# Substitutions in a minibinder against an Alistipes CRISPR-associated protein

The target was a CRISPR-associated protein from unclassified Alistipes, or possibly one domain of it.

Target sequence: MLINFSNHPLEQWGPRQRQEAVTRWGAIEDMAFPAIDPTWSREELLPLVETCFEQCRDRAEQYGCEVAFHIMGESVFCFHLIGRLMKAGYTVVASTTVRDVAYRTDGLKLSQFEFIRFREY

Starting binder: GEYYPDLSDQELYDLFFDLFGADFPDLSELGGDWWIAERELDNGNIRILVIRRNDDGTYNAYAFELPDADLSDDELEELAREKLAQV

Predicted structure:
Amino acid sequence: MLINFSNHPLEQWGPRQRQEAVTRWGAIEDMAFPAIDPTWSREELLPLVETCFEQCRDRAEQYGCEVAFHIMGESVFCFHLIGRLMKAGYTVVASTTVRDVAYRTDGLKLSQFEFIRFREY
Amino acid sequence: GEYYPDLSDQELYDLFFDLFGADFPDLSELGGDWWIAERELDNGNIRILVIRRNDDGTYNAYAFELPDADLSDDELEELAREKLAQV
């Protein structure tokens, strides 16, 4: 089971990304990524990290199989949450992408983005 | 900004032309899972269209403008993901 706790909901994943996740973990479920208040200090952020860690742990314990977490989002929040999950023994991954400029003329720029792999922390 | 769900190829081509005044490149010939088109306007704003292909072959798109575009490529990418997530 892969739990997608990211700012990129499963419905936005391309078919290759979904298929690779299903191949590796069997199934995928979304967990809503919280809004991170940009005015918060680290001390104001940490209680939300603790709450989300408990929610992740509780969700993972509901399954009778191995669970991994896919985490991407606001950098400071994710750093703390990933650290907590890894200390508790969970596998945590992120998606890697390549960005290419496909077209550029007269001030118009088109960039393309492609999923490459899941990368473990 | 304005969200456009489930666009056909023709609807996406028409939207792209309306926003940028340019012929739409054929996304089926490009690689990638999703795309950002951007153009700096004469007033200094950046006009942005974020595009994702759905499993059924339609497209979801989100159009918006930013004043004074000092965003890095990484910051723009993150903002684009957030806008698409608000569906």
């Amino acid at each position: 089971m892969l739990i997608n706790f990211s700012n990129h909901p499963l419905e936005q994943w391309g078919p290759r990304q979904r298929q690779e996740a299903v191949t590796r973990w069997g199934a995928i479920e979304d967990m809503a990524f919280p809004a991170i208040d940009p005015t918060w200090s680290r001390e104001e952020l940490l209680p939300l990290v603790e709450t989300c860690f408990e929610q992740c742990r509780d969700r993972a314990e509901q399954y009778g199989c191995e669970v991994a977490f896919h985490i991407m989002g606001e950098s400071v929040f994710c750093f703390h949450l990933i650290g907590r999950l890894m200390k508790a023994g969970y596998t945590v991954v992120a998606s890697t992408t390549v960005r290419d400029v496909a077209y550029r003329t007269d001030g118009l720029k088109l960039s393309q983005f492609e999923f490459i792999r899941f990368r473990e922390y | 900004g304005e969200y456009y769900p489930d666009l056909s190829d023709q609807e996406l081509y028409d939207l792209f032309f309306d926003l940028f005044g340019a012929d739409f490149p054929d996304l089926s010939e490009l690689g990638g899972d999703w795309w950002i088109a951007e153009r700096e306007l004469d007033n200094g704003n950046i006009r942005i269209l974020v595009i994702r292909r759905n499993d059924d072959g339609t497209y979801n798109a989100y159009a918006f403008e930013l004043p004074d575009a000092d965003l890095s490529d990484d910051e723009l990418e993150e903002l684009a993901r957030e806008k698409l997530a608000q569906v």

All structures and outcomes described here were computational predictions, not laboratory measurements.

## 1. E40N, R52K, E77R, A85L

Binder Glu40 grazed target Gly107, while Arg52, Glu77 and Ala85 met target Glu11/Gln12, Phe113 and Pro9, respectively. Predicted affinity after the four substitutions was reduced. Lys52 kept the arginine's contacts and Arg77 reached target Thr97, but binder Asp73 lost its salt bridge to target Lys109. Added positive charge may have suited this basic region poorly.

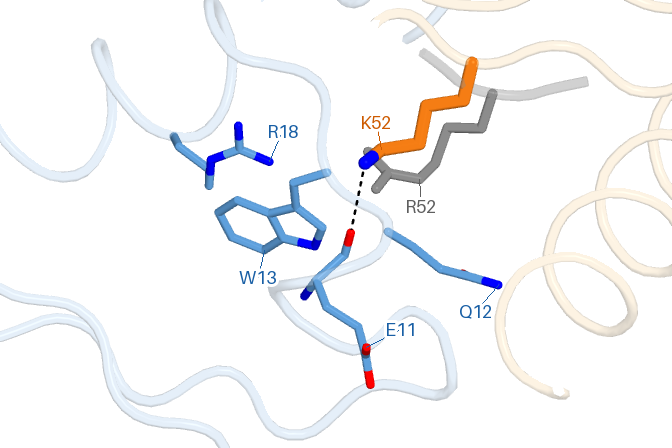
R52K beside target Glu11 and Gln12, with the old side chain gray, the new orange and target residues blue. The close-ups each come from a single predicted structure, whose polar contacts are dashed; the text follows the consensus of the predictions, so the two can differ.

## 2. L84A, A85E

The backbone of binder Leu84 hydrogen-bonded to target Gln12, and Ala85 lay against target Pro9. For this pair, predicted binding was lower. Glu85 bonded to the backbone of target His8, but binder Arg52 released target Glu11. Shortening Leu84 may also have loosened the binder's own packing.

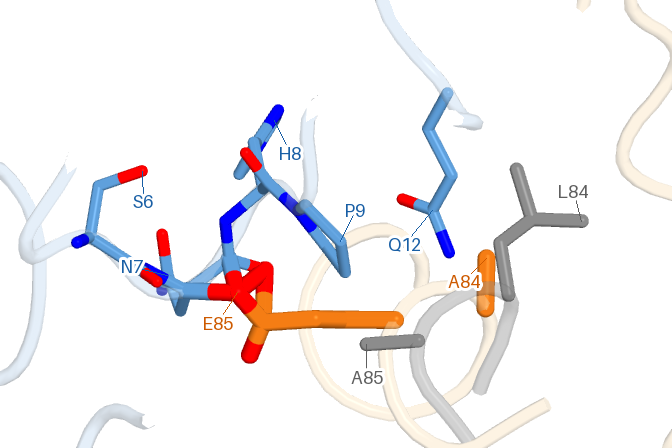
L84A and A85E near target His8, Pro9 and Gln12.

## 3. D26P, W35I

Binder Asp26 had no stable partner, while Trp35, on strand 2, rested against target Gln112. According to the model, the pair likely enhanced binding, and it became the running best. Ile35 only brushed the target, but the backbone of binder Gly31 now bonded to target Gln112. Proline may have stiffened the loop, or isoleucine favored the strand that paired with the target.

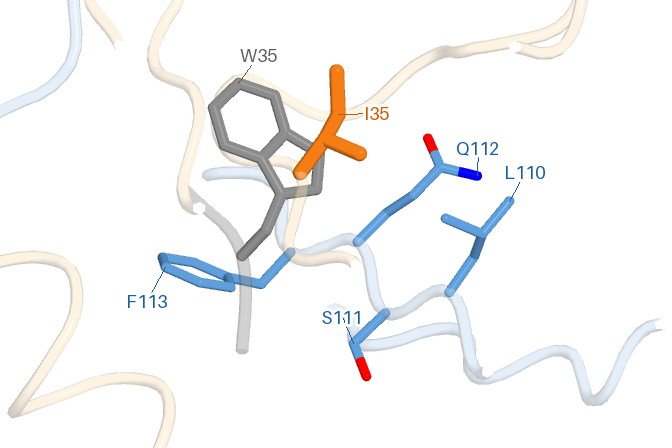
W35I opposite target Ser111 and Gln112.

## 4. G31T

Binder Gly31 held target Gln112 through its backbone alone. G31T improved predicted affinity and was carried forward. Threonine kept that bond, reached target Arg16 with its backbone and hydrogen-bonded to target Glu114. A small polar side chain, less flexible than glycine, probably helped to settle the loop.

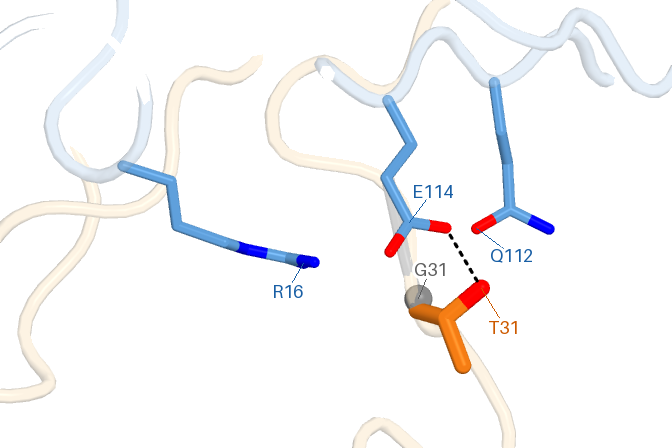
G31T among target Arg16, Gln112 and Glu114.

## 5. G32H, D55F, L71E, E77F

Binder Gly32, Asp55 and Leu71 touched target Gln112, Pro15 and, faintly, Lys109; Glu77 formed a salt bridge with target Arg99. Predicted affinity after these substitutions was greatly reduced. His32 added contacts around target Asp100 and Phe113, but the Arg99 bridge vanished and binder Thr31 released target Arg16 and Glu114. These polar losses may have outweighed the new packing.

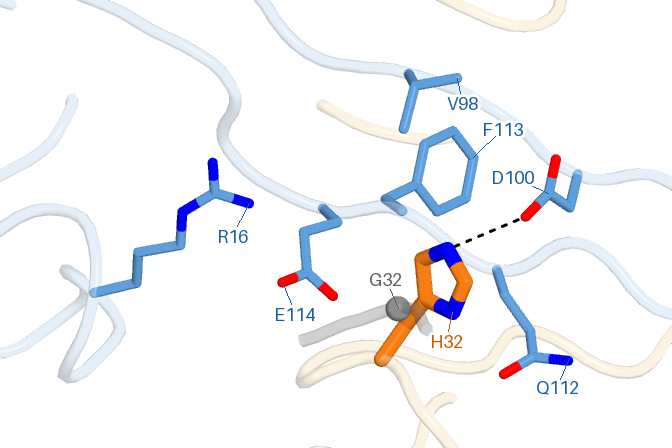
G32H near target Asp100, Gln112 and Phe113.

## 6. F20L, G32L, D33T, D74E

Binder Phe20 and Gly32 contacted target Leu108 and Gln112, while Asp33 and Asp74 bridged to target Arg16 and Arg99. For this mutant, modelled binding was lower. Leu32 packed broadly, yet both salt bridges disappeared, as did backbone pairing between position 33 and target Phe113, plausibly loosening the strand.

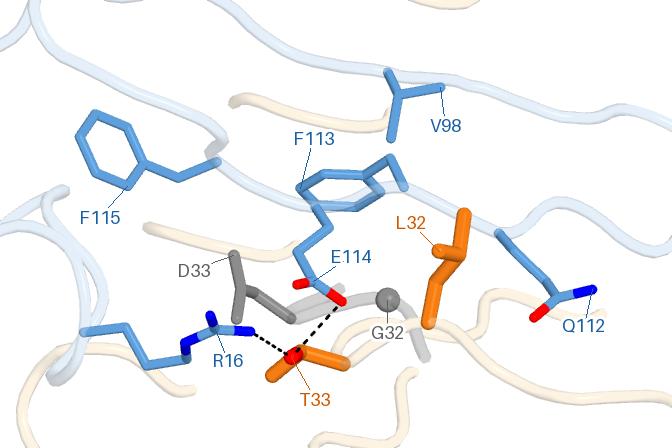
G32L and D33T beside target Arg16, Phe113 and Glu114.

## 7. I36F, R53Q

Binder Ile36 paired with the backbone of target Ser111 and leaned on target Phe113; Arg53 sat near the like-charged target Arg16. By the model's account, the substitutions likely diminished binding sharply. Phe36 kept the same partners, though binder Asp33 lost its bridge to target Arg16. Since removing repulsion should help, crowding by the larger ring was a plausible cause.

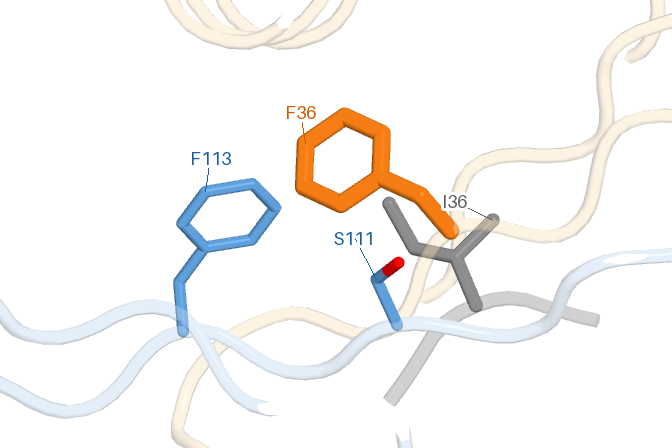
I36F against target Ser111 and Phe113.

## 8. G32W, W34V

Binder Gly32 bonded to target Gln112, and Trp34 engaged target Phe113 through backbone pairing and packing. The pair markedly weakened predicted affinity. Trp32 only skimmed the surface, Val34 retained the tryptophan's contacts, and binder Thr31 released target Gln112. Bulk may have distorted the loop, or valine left a cavity.

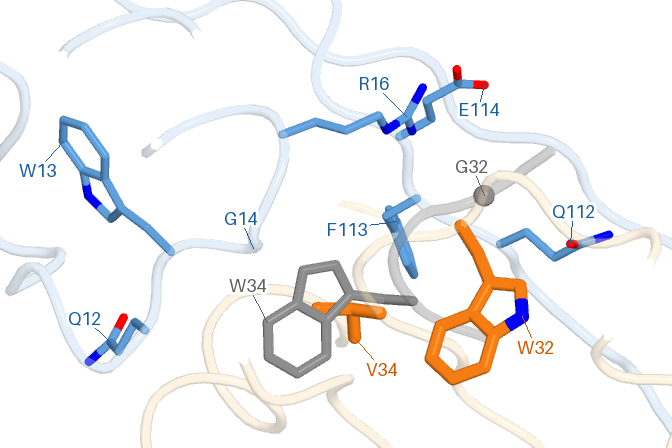
G32W and W34V near target Gln112 and Phe113.

## 9. P25N, D33E, E77D, E82M

Binder Pro25 rested on target Leu110, Asp33 and Glu77 bridged to target Arg16 and Arg99, and Glu82 grazed target Gln12. Computed affinity after the substitutions was much reduced. Asp77 kept its bridge, but the longer Glu33 did not, and Asn25 and Met82 made no lasting contact. Length, as well as charge, apparently mattered at position 33.

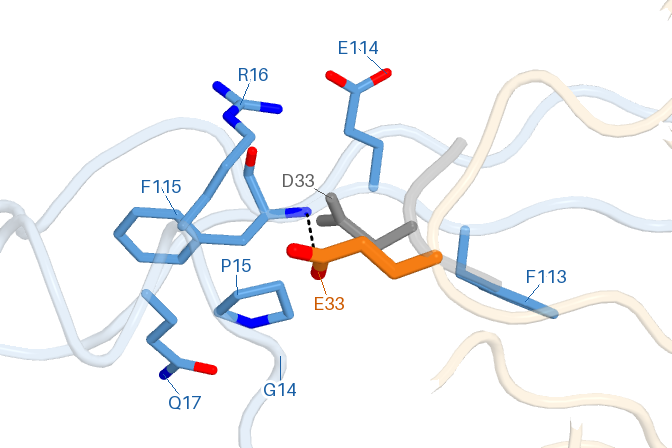
D33E beside target Arg16, Phe113 and Phe115.

## 10. L27A, W34F, E82Q, Q86N

Of these binder residues, only Trp34 had a firm partner, target Phe113. For this mutant, predicted binding was lower. Phe34 preserved that interaction, while binder Thr31 lost target Arg16 and Glu114. Contacts at the substituted sites offered no clear explanation.

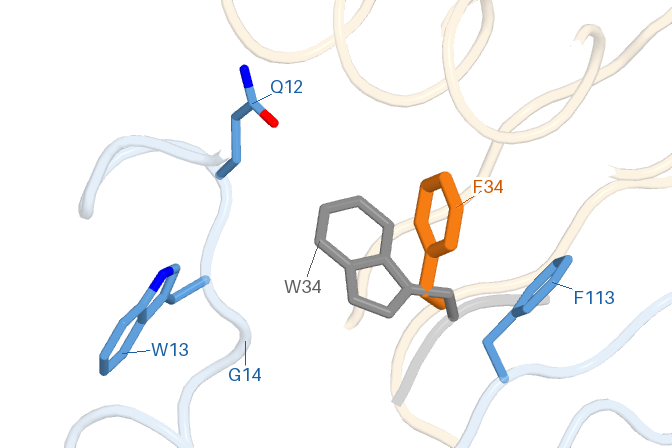
W34F near target Trp13, Gly14 and Phe113.

## 11. T31I, D73P, L76I, A85R

Binder Thr31 bonded to target Arg16, Gln112 and Glu114. In the binder's second helix, Asp73 bridged to target Lys109, which Leu76 grazed, and Ala85 met target Glu11. The model suggested that these substitutions likely diminished binding severely. Arg85 reached target Asn7, but Ile31 retained only target Gln112 and Pro73 lost the bridge. Removal of the hydroxyl and the acid may both have contributed.

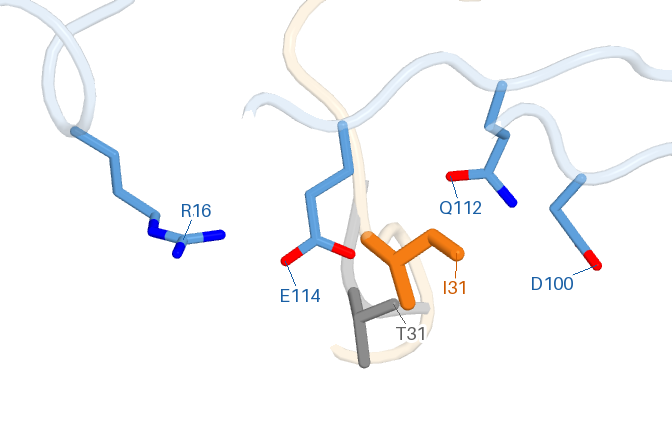
T31I among target Arg16, Gln112 and Glu114.

## 12. G32N, E38F, D73Q, D74W

Binder Gly32 bonded to target Gln112, Glu38 and Asp73 bridged to target Lys109, and Asp74 to target Arg99. The substitutions greatly weakened expected affinity. The binder could not be placed reliably, so its new contacts were unknown. Stripping the acids that faced this basic patch was a likely cause.

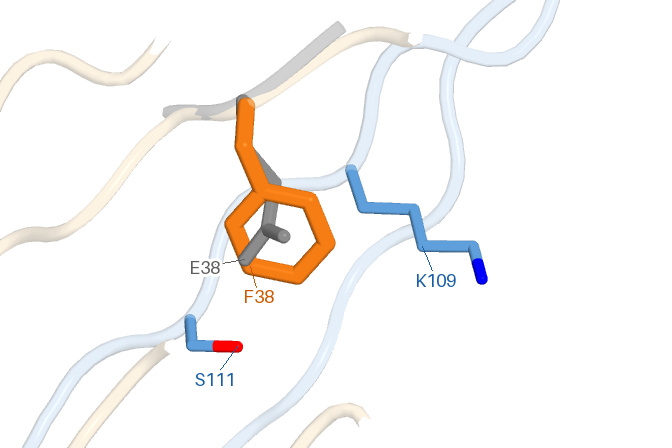
E38F with target Lys109 and Ser111.

## 13. R53L, R81K

Binder Arg53 lay near target Arg16, while Arg81 rested on target His8 and Gln12, bonding to the latter's backbone. Predicted affinity after this pair was reduced. Leu53 found target Pro15, but Lys81 merely brushed target Phe113, perhaps lacking arginine's reach and broad hydrogen-bonding group.

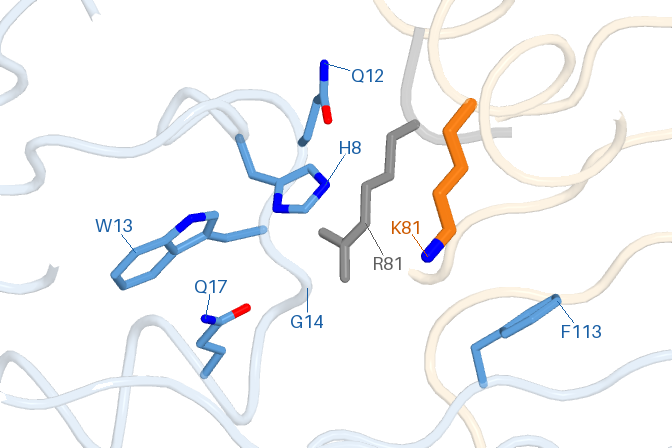
R81K near target His8, Gln12 and Phe113.

## 14. R81K, Q86L

Binder Arg81 held target His8 and Gln12, and Gln86 lightly touched target Glu11. For this pair, computed binding was lower. Lys81 again gave up the arginine's contacts, and Leu86 had no stable partner. The recurrence implicated R81K, although it was never tested alone.

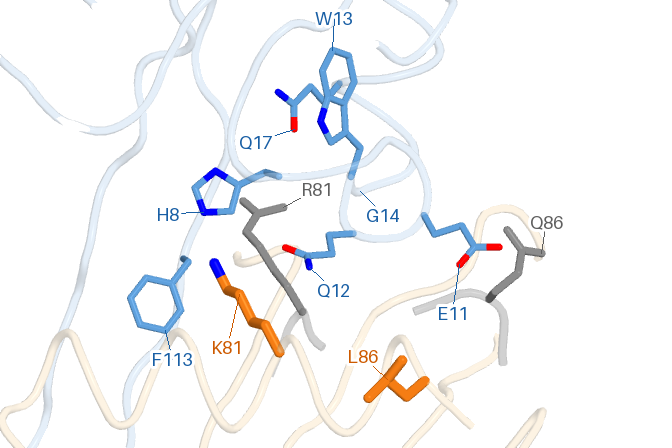
R81K and Q86L near target His8, Glu11 and Gln12.

## 15. E38H

Binder Glu38 engaged target Lys109 by backbone pairing, packing and a salt bridge. According to the model, E38H likely diminished binding substantially. Histidine preserved all but the bridge, and binder Thr31 lost target Arg16 and Glu114. This single substitution suggested that negative charge here helped to seat the strand.

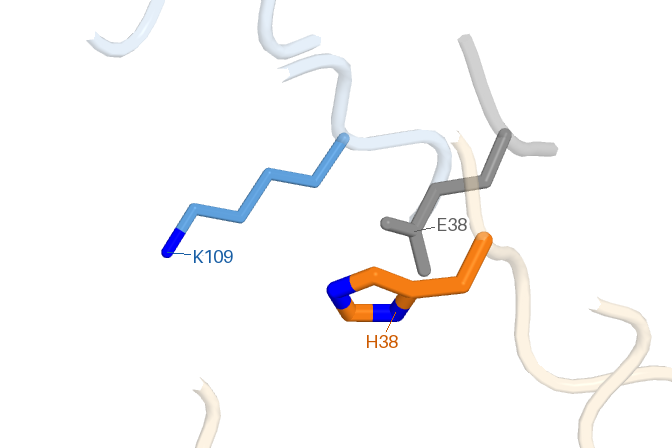
E38H opposite target Lys109.

## 16. L15A, F24Q, D55L, E78K

Binder Leu15 and Phe24 lacked stable target partners, Asp55 lay on target Pro15, and Glu78 bonded to target His8. The substitutions improved predicted affinity and were retained. Leu55 spread across target Pro15, Arg16 and Gln19, and Lys78 met target Gln12, although binder Thr31 lost target Arg16 and Glu114. Better packing on the target helix may have helped, but no substitution was isolated.

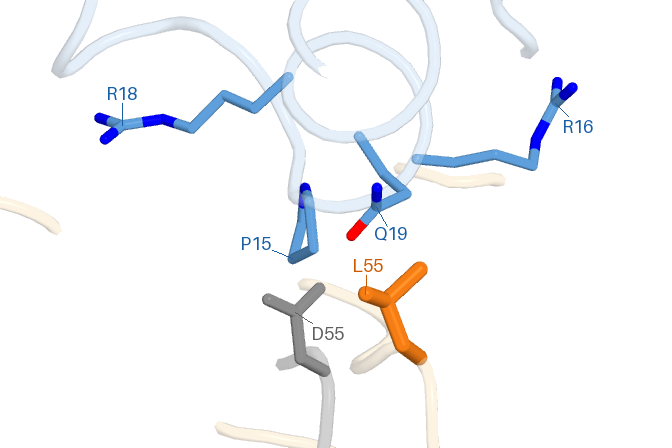
D55L against target Pro15, Arg16 and Gln19.

## The best design and the target's preferences

Mutant 16 was best overall, with far stronger predicted binding than the start. It carried L15A, F24Q, D26P, G31T, W35I, D55L and E78K.

Final binder: GEYYPDLSDQELYDAFFDLFGADQPPLSELTGDWIIAERELDNGNIRILVIRRNLDGTYNAYAFELPDADLSDDELEKLAREKLAQV

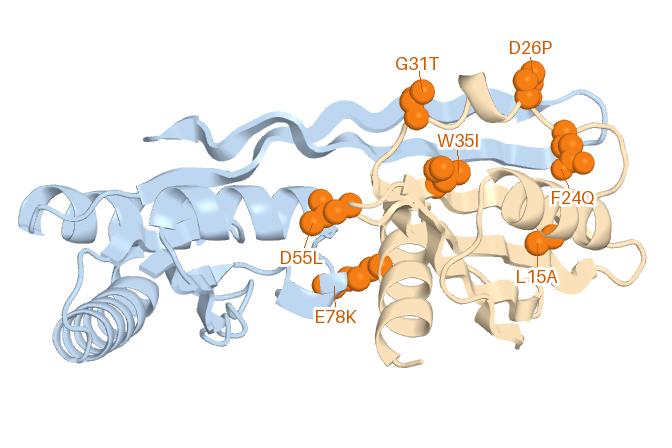
The final complex, with the target pale blue, the binder pale orange and substituted side chains as orange spheres.

The predictions favored a binder strand, residues 33 to 38, paired with target Lys109 to Phe113. Binder Trp34 and Ile36 covered target Phe113, while binder Phe16, Phe20, Pro25 and Ile35 supplied hydrophobic surface for target Leu108 and Leu110. Acids were preferred around this core: a short one at 33 for target Arg16, and others at 38, 73 and 74 facing target Lys109 and Arg99. Threonine was favored at 31 and, less certainly, leucine at 55 and arginine at 81.

The predictions most directly disfavored replacing the acid at 38 with histidine. They also argued against replacing binder Gly32, shrinking Trp34 or enlarging Ile36, although those changes were only tested alongside others.